# Shaping a nanobody against arsenate reductase

Our target is a Rhodospirillales bacterium protein annotated as arsenate reductase, an enzyme that converts arsenate to arsenite. The site spans helices, strands and loops, mostly near the C-terminus.

The target sequence: MIKIYGLKNCDTCRKAMKWLENEKIDYLFHDFRKNELSGDTIINWIEKVSSEQLLNRRGTTWRNLSENEKGLVVSDRIVDLLIKYPSLIKRPVFIFEKNILVGFKEDTQNILKNFRRIV

The starting nanobody: QVQLVETGGGLVQPGGSLRLSCTASGFTLGNQINTWYRQAPGKQRELVAVILAVNGRTNYTDSVRGRFTISRDNTKNMVYLQMNSLKPEDTAVYYCNVFGLDSWGQGTQVTVSS

The two are predicted to dock like this:
């Protein structure tokens, strides 16, 4: 069972879920909103893939942060920032067998298809 | 800046073996999903082998299953591809990579011919 984290209204997340359905890969979707994403989960992701890989700097949320808020990304306070502004998290995030894949790109698809065949 | 270096390629007869090595400068290959890809002339680059970060599970494209083995040595920060029972259709430039990395090394040429 693959877990996919993201935002329900995100085009890339919708494309990823449609792709999973077309490939007949079972998945469970988790919304980034407060009730479905914990600080402990974010800490685990940062430890495995780094905050640099996880942080989304391309949206209006990042551009609208104050300089003080932007400064939090180089500290242990980054988790608080990502909980407050989930759109700062790159999405989708795939979890399978405790491995973490950030983003929906060709290498994501290659890996997910490849391990579907083993099972 | 991250650099990937592939070594171990060469000319070999059909049925022969080669062991490819992958090293990285600027980051640790362990704790990552490591891959080998290959590209034959005029073809698209294709996934050959994968090793997962957490549980070390491996998989292969069908044409190499049973002949190739991906492995890694975290103490040396190295990933390997052991290639046995080589066939002419395995002739390609082989590249290692890491999931999420957008850059590639120069690759190592493997040529299988009589």
């Amino acid at each position: 069972m693959i877990k996919i984290y993201g935002l329900k209204n995100c085009d890339t997340c919708r494309k990823a879920m449609k792709w999973l359905e077309n490939e007949k890969i079972d998945y469970l979707f988790h919304d980034f909103r407060k009730n479905e994403l914990s600080g402990d989960t974010i800490i685990n992701w940062i430890e495995k893939v780094s905050s640099e890989q996880l942080l989304n700097r391309r949206g209006t949320t990042w551009r609208n942060l104050s300089e003080n808020e932007k400064g939090l990304v180089v500290s242990d306070r980054i988790v608080d920032l990502l909980i407050k502004y989930p759109s700062l998290i790159k999405r989708p995030v795939f979890i399978f067998e405790k491995n973490i894949l950030v983003g929906f790109k060709e290498d994501t698809q290659n890996i997910l298809k490849n391990f579907r065949r083993i099972v | 800046q991250v650099q990937l270096v592939e070594t171990g390629g060469g000319l070999v007869q059909p049925g022969g073996s080669l062991r490819l090595s992958c090293t990285a400068s600027g980051f640790t290959l362990g704790n990552q999903i490591n891959t080998w890809y290959r590209q034959a002339p005029g073809k698209q680059r294709e996934l050959v082998a994968v090793i997962l970060a957490v549980n070390g599970r491996t998989n292969y494209t069908d044409s190499v299953r049973g002949r190739f083995t991906i492995s890694r040595d975290n103490t040396k920060n190295m990933v390997y591809l052991q290639m046995n029972s080589l066939k002419p259709e395995d002739t390609a430039v082989y590249y290692c990579n890491v999931f999420g990395l957008d850059s590639w090394g120069q690759g190592t040429q493997v040529t299988v011919s009589s």

Both chains are numbered sequentially, without an antibody numbering scheme. The nanobody's binding loops, CDR1 to CDR3, meet a hydrophobic patch formed by target Phe96, Leu101, Ile111 and Phe115, bordered by polar and charged residues. Every structure and outcome here comes from computation rather than measurement. Each trial changes the reference, our best binder so far.

## 1. Asn31Lys and Phe99Trp

We begin with Asn31Lys in CDR1 and Phe99Trp in CDR3. The design ranks higher and becomes the reference. Position 31 only grazes target Lys48, before and after. Tryptophan keeps phenylalanine's contacts with target Leu101 and Ile111, reaches Val49 and Val102, and hydrogen-bonds to Thr108. Its larger ring plausibly covers more hydrophobic surface, though neither change is tested alone.

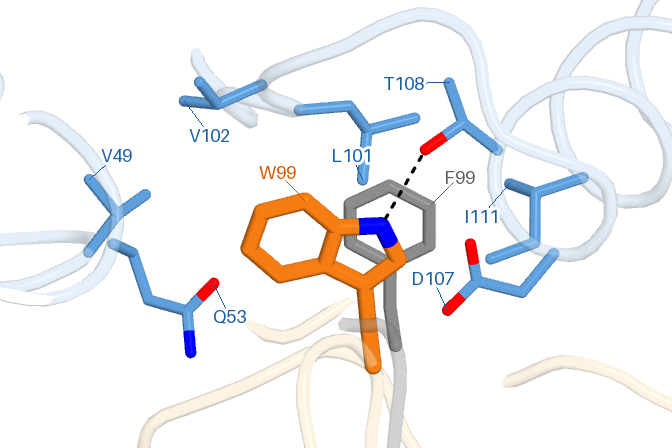
Phe99Trp near target Val49, Leu101, Val102 and Ile111, with the old side chain gray, the new one orange and target residues blue. In every panel, a dashed line is a polar contact in that particular model; some don't hold up in repeat predictions, and the text doesn't count them.

## 2. Val50Trp and Gly100Arg

Pairing Val50Trp in CDR2 with Gly100Arg in CDR3 ranks far lower, with no reliable binding arrangement predicted. In the reference, Val50 rests against target Phe115, and Gly100's backbone hydrogen-bonds to target Gln53. Both replacements are much larger, and either might crowd the interface.

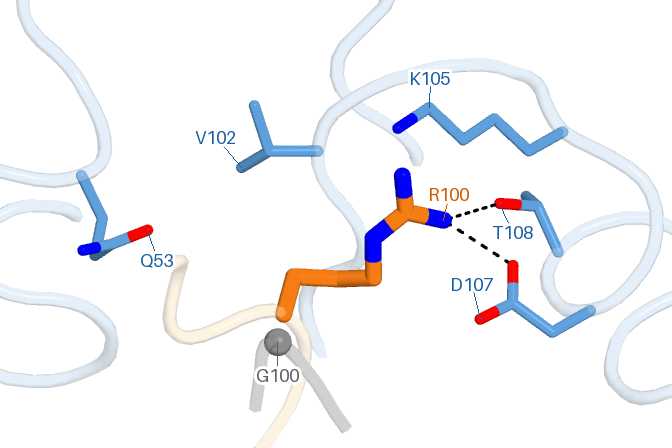
Gly100Arg near target Gln53, Lys105 and Asp107.

## 3. Gly100Ile

With Gly100Ile, the design ranks higher, and we keep it. Glycine's backbone bond to target Gln53 gives way to packing against Val49 and Gln53. Binder Tyr37 and Asn97 gain hydrogen bonds to target Asp107, while others to target Asn114 and Thr108 disappear. A compact hydrophobic side chain seems to suit this spot.

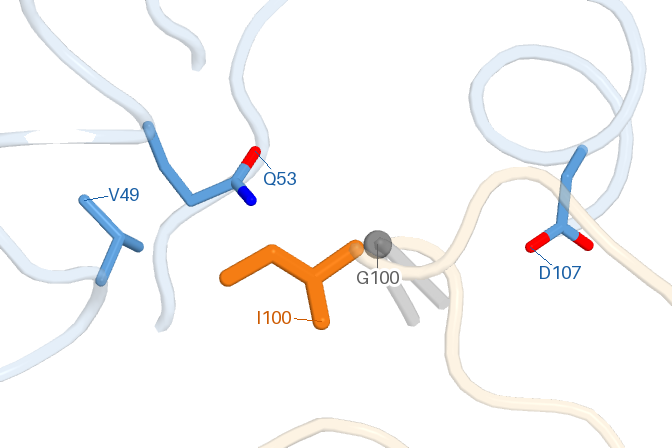
Gly100Ile beside target Val49, Gln53 and Asp107.

## 4. Lys31Glu and Gln32Ser

Two CDR1 changes, Lys31Glu and Gln32Ser, rank far lower, leaving the complex uncertain. Lys31 only brushes target Lys48, while Gln32 hydrogen-bonds to its backbone. Serine may be too short for that bond, or glutamate may be repelled by nearby target Glu47; we cannot separate the two.

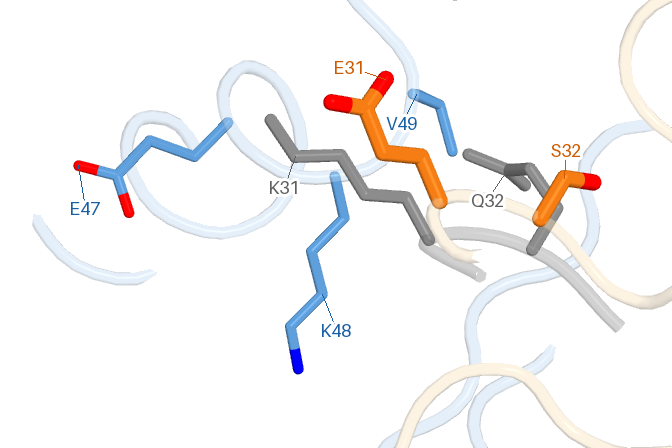
Gln32Ser and Lys31Glu near target Glu47, Lys48 and Val49.

## 5. Arg57Lys

Arg57Lys, in CDR2, ranks about level with the reference, which stays. Arginine forms a salt bridge with target Glu97 and leans against Glu97 and Ile118. Lysine loses the packing but keeps the bridge, suggesting that charge matters more here.

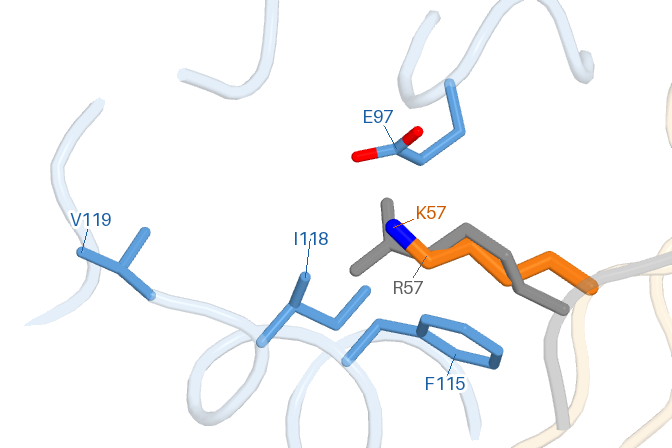
Arg57Lys beside target Glu97 and Ile118.

## 6. Arg57Asn

At the same position, Arg57Asn ranks lower. The short, neutral asparagine replaces the salt bridge to target Glu97 with a hydrogen bond and loses the packing. Binder Asn59 gains a bond to target Asn114, apparently not enough to compensate. Together with lysine, this argues for a long, positive side chain.

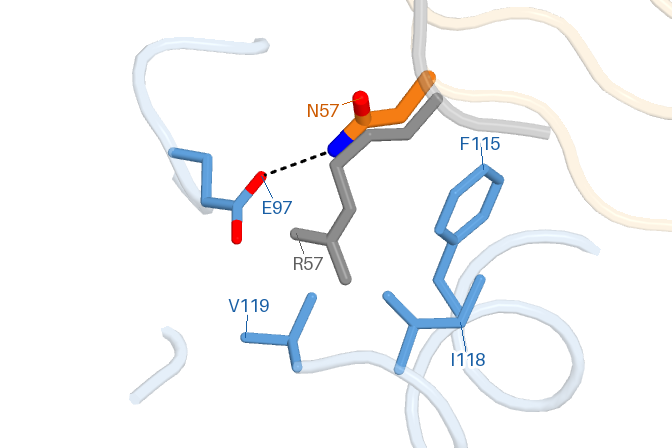
Arg57Asn beside target Glu97 and Ile118.

## 7. Thr35Leu and Asn59Trp

Next come Thr35Leu in CDR1 and Asn59Trp in CDR2. This pair ranks far lower and yields no dependable complex. Thr35 sits against target Ile111; Asn59 touches target Asn114 and Ile118 and hydrogen-bonds to Asn114's backbone. Both changes trade a small polar group for bulk that may not fit.

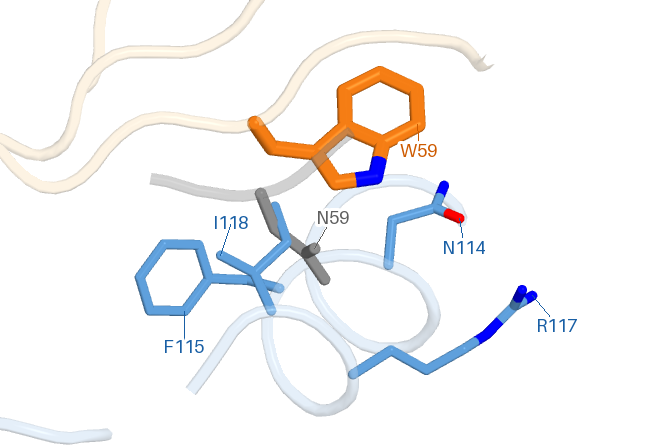
Asn59Trp near target Asn114, Phe115 and Ile118.

## 8. Asn59Tyr and Asp102Ser

Combining Asn59Tyr with Asp102Ser in CDR3 ranks far lower, and the binder's placement becomes uncertain. Tyrosine replaces the amide that bonds to target Asn114, while serine cannot keep Asp102's salt bridge with target Lys105. Both aromatic replacements at 59 fare poorly, but each has a companion change that could be responsible.

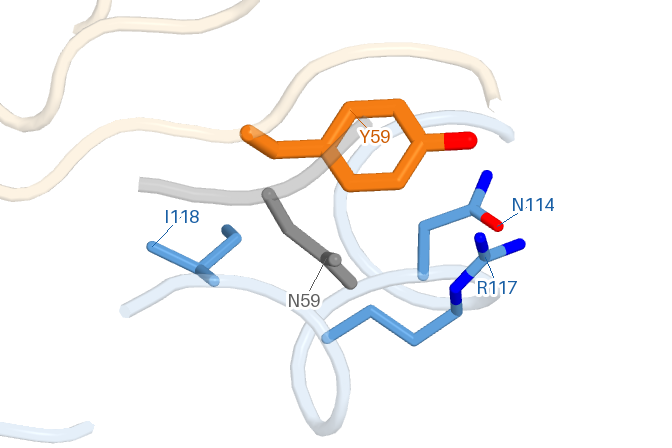
Asn59Tyr near target Asn114, Arg117 and Ile118.

## 9. Leu52Met

Leu52Met, in CDR2, ranks far lower, with no trustworthy complex predicted. Leucine nestles against target Phe96, Asn99 and Phe115. Methionine is also hydrophobic, but unbranched and more flexible, so shape appears to matter between these aromatic rings.

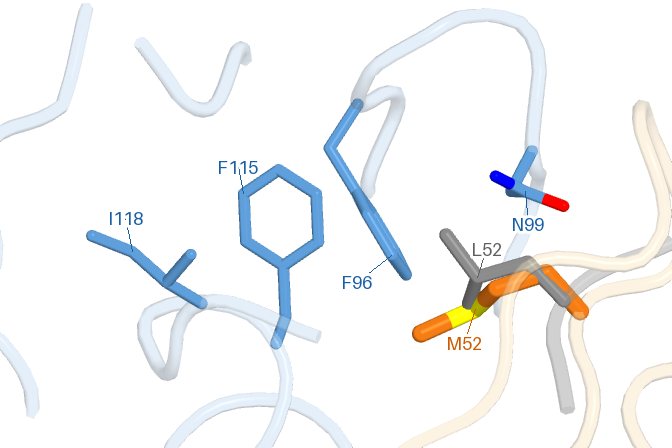
Leu52Met among target Phe96, Asn99 and Phe115.

## 10. Val54Ile

Further along CDR2, Val54Ile ranks lower. Isoleucine adds one carbon and, like valine, lies against target Lys98 and Asn99, with a backbone hydrogen bond to Asn99. These unchanged contacts do not explain the drop.

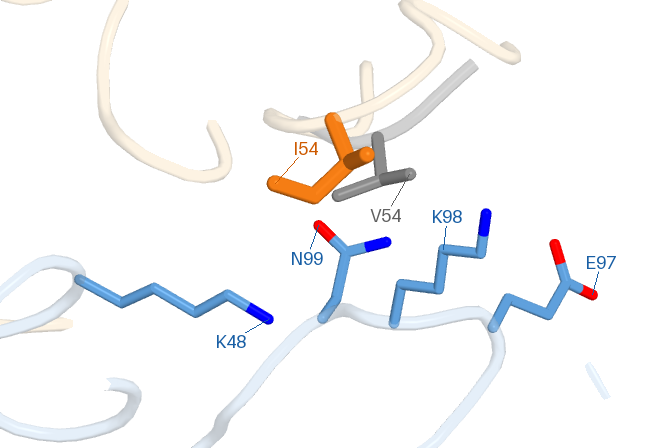
Val54Ile beside target Lys98 and Asn99.

## 11. Ile33Leu and Arg57Lys

When Ile33Leu in CDR1 joins Arg57Lys, the design ranks far lower and has no convincing placement. Ile33 contacts target Phe96, Asn99, Leu101 and Ile111, while Arg57 pairs with target Glu97. Arg57Lys alone makes little difference, so suspicion falls on leucine, which has isoleucine's size but branches differently.

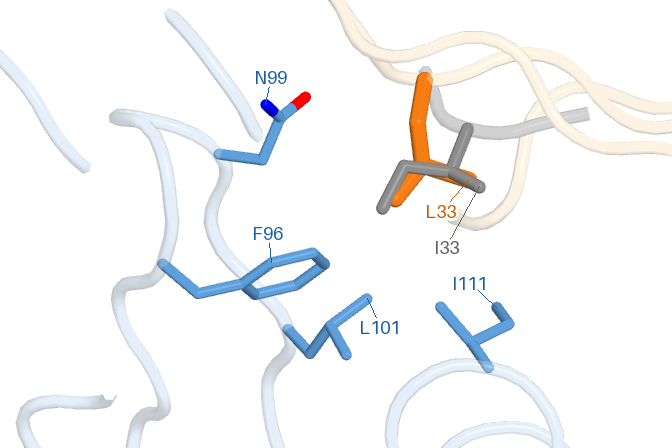
Ile33Leu among target Phe96, Asn99, Leu101 and Ile111.

## 12. Ala53Ser

The CDR2 change Ala53Ser ranks far lower. Serine keeps alanine's backbone hydrogen bond to target Asn99 and adds a side-chain bond to the same residue. The contacts leave the loss unexplained: an extra hydrogen bond does not guarantee a better design.

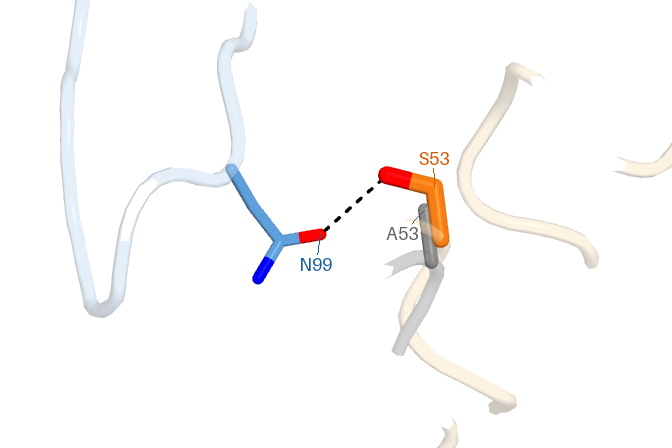
Ala53Ser beside target Asn99.

## 13. Gln32Tyr and Val98Ile

Together, Gln32Tyr in CDR1 and Val98Ile in CDR3 rank higher, giving us a new reference. Tyrosine gives up glutamine's bond to the backbone of target Lys48 and just skims Lys48 and Val49, so that bond is evidently dispensable. Position 98 stays in marginal contact with target Asp107, and binder Ile100 loses its packing against target Val49. Nothing in these contacts accounts for the gain.

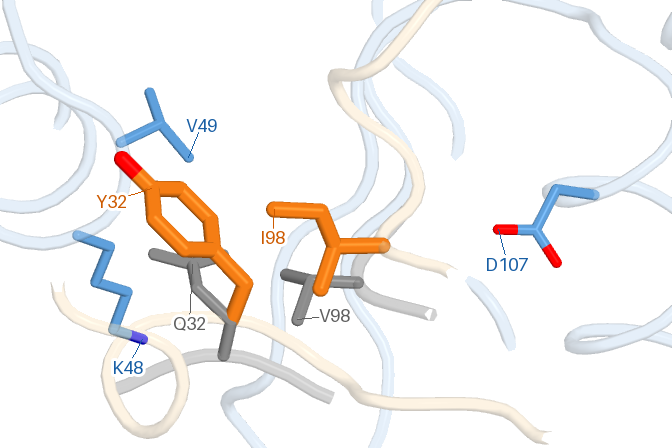
Gln32Tyr and Val98Ile near target Lys48, Val49 and Asp107.

## 14. Leu52Ser

We return to CDR2 with Leu52Ser, which ranks far lower and gives no reliable complex. Small, polar serine probably cannot fill leucine's space against target Phe96, Asn99 and Phe115. As with methionine, the close fit seems to be lost.

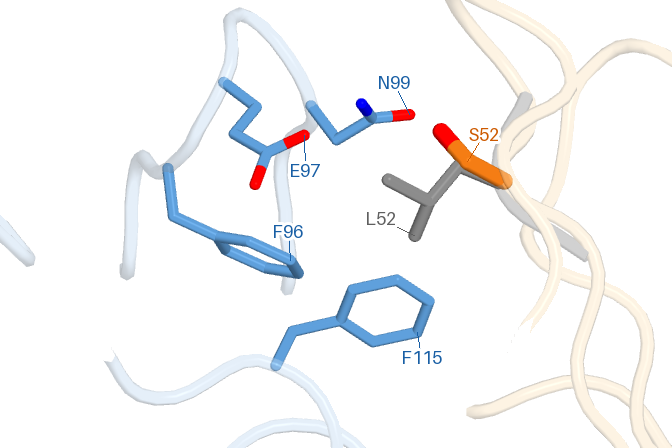
Leu52Ser laid onto the earlier design's pose, near target Phe96, Asn99 and Phe115.

## 15. Leu52Tyr and Ile100Asp

Leu52Tyr with Ile100Asp ranks far lower, and the predicted arrangement is doubtful. Tyrosine brings a larger, flat ring to leucine's place by target Phe96 and Phe115. Aspartate introduces a charge where isoleucine rests against target Gln53. Either could be costly.

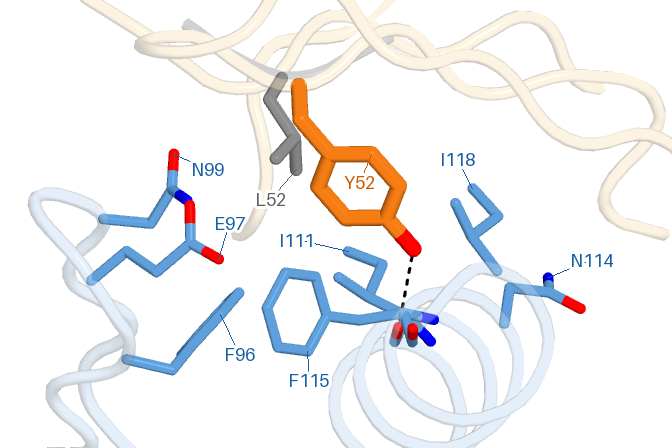
Leu52Tyr near target Phe96, Asn99 and Phe115.

## 16. Ile33Phe

Back in CDR1, Ile33Phe ranks far lower, without a credible complex. Isoleucine fits among target Phe96, Asn99, Leu101 and Ile111, where a rigid ring may be hard to accommodate. Taken with the leucine trial, this suggests that hydrophobicity alone is insufficient.

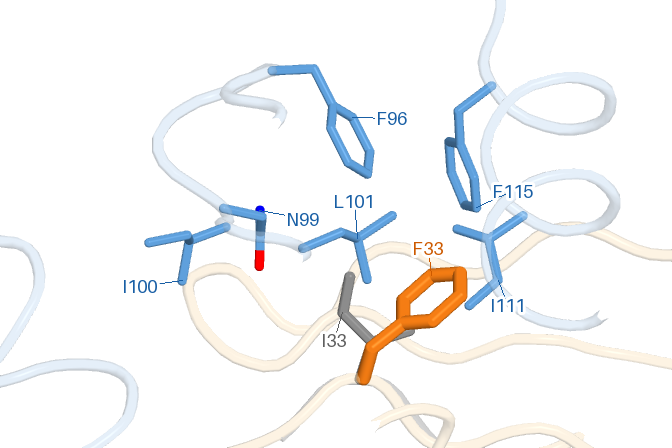
Ile33Phe laid onto the earlier design's pose, near target Phe96, Leu101 and Ile111.

## 17. Leu52Arg and Asn55Asp

The CDR2 pair Leu52Arg and Asn55Asp ranks far lower, leaving the binding geometry unresolved. Arginine puts a charge in leucine's hydrophobic spot by target Phe96 and Phe115. Aspartate adds a negative charge where asparagine grazes the negative target Glu97. The other results at 52 implicate arginine, without clearing aspartate.

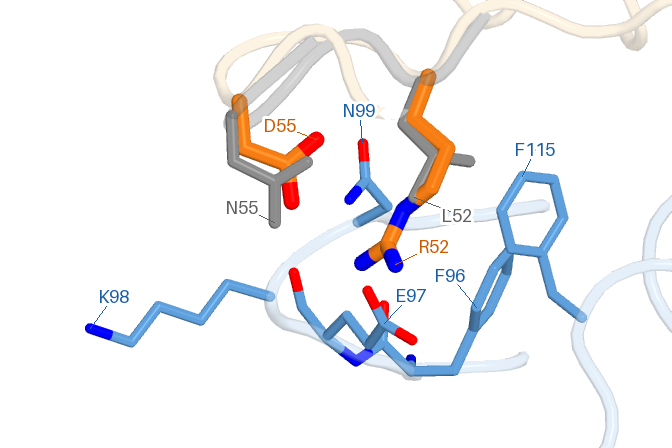
Leu52Arg and Asn55Asp laid onto the earlier design's pose, near target Phe96, Glu97 and Phe115.

## 18. Arg57Lys

Tried on the current reference, Arg57Lys ranks about the same and is not adopted. The salt bridge to target Glu97 survives, while packing shifts from Glu97 and Phe115 to Ile118. Elsewhere, binder Arg65 approaches the like-charged target Arg117, and binder Trp99 loses a backbone bond to target Asp107. Either positive side chain seems adequate at 57.

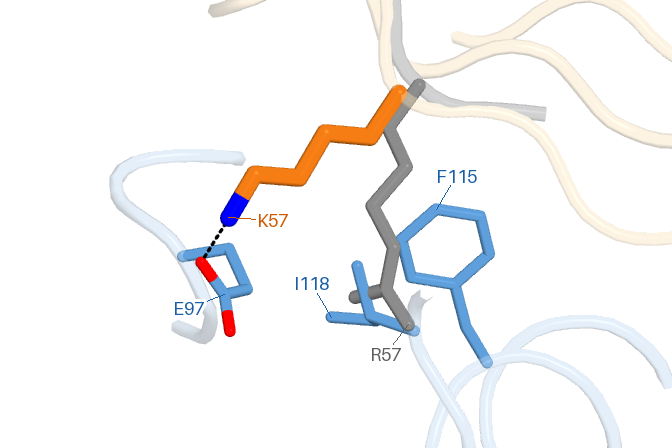
Arg57Lys beside target Glu97, Phe115 and Ile118.

## 19. Asn55Gly

With Asn55Gly in CDR2, the design ranks higher and becomes the reference. Asparagine only skims target Glu97, and glycine makes no lasting contact. Binder Asn59 gains packing and a hydrogen bond with target Asn114, while binder Tyr37 loses packing against target Asn110. Glycine's backbone freedom may let the loop settle better.

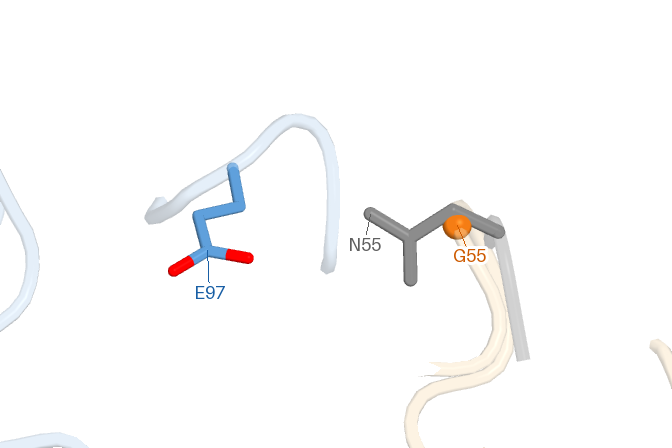
Asn55Gly near target Glu97.

## What this target wants

The best design carries Asn31Lys, Gln32Tyr, Asn55Gly, Val98Ile, Phe99Trp and Gly100Ile. It ranks far higher than the start, with a confidently predicted interface.

Its sequence: QVQLVETGGGLVQPGGSLRLSCTASGFTLGKYINTWYRQAPGKQRELVAVILAVGGRTNYTDSVRGRFTISRDNTKNMVYLQMNSLKPEDTAVYYCNIWILDSWGQGTQVTVSS

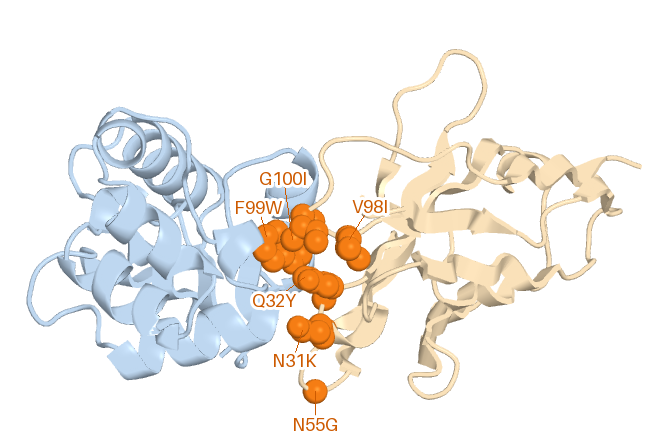
The final complex, with the target pale blue, the binder pale orange and side chains that differ from the start as orange spheres.

The predictions favor a closely fitted hydrophobic center: binder Ile33 and Leu52 against the target's Phe96 patch, supported by Thr35 and Val50. In CDR3, they favor a large aromatic at 99, covering target Val49, Leu101 and Val102, and isoleucine at 100 beside target Gln53, though the tryptophan is never tested alone.

Around that center, they favor a positive side chain at 57 for target Glu97, alanine and valine at 53 and 54 along target Asn99, and glycine at 55. The best design also retains Asn59 bonding to target Asn114, Tyr37 and Asn97 bonding to target Asp107, and Asp102 paired with target Lys105, although their individual contributions are unknown.

The predictions discourage reshaping 33 or 52, even conservatively, enlarging 53 or 54, and removing the charge at 57. Less certainly, since the evidence comes from paired changes, they argue against bulk at 35, 50 or 59 and charge at 100.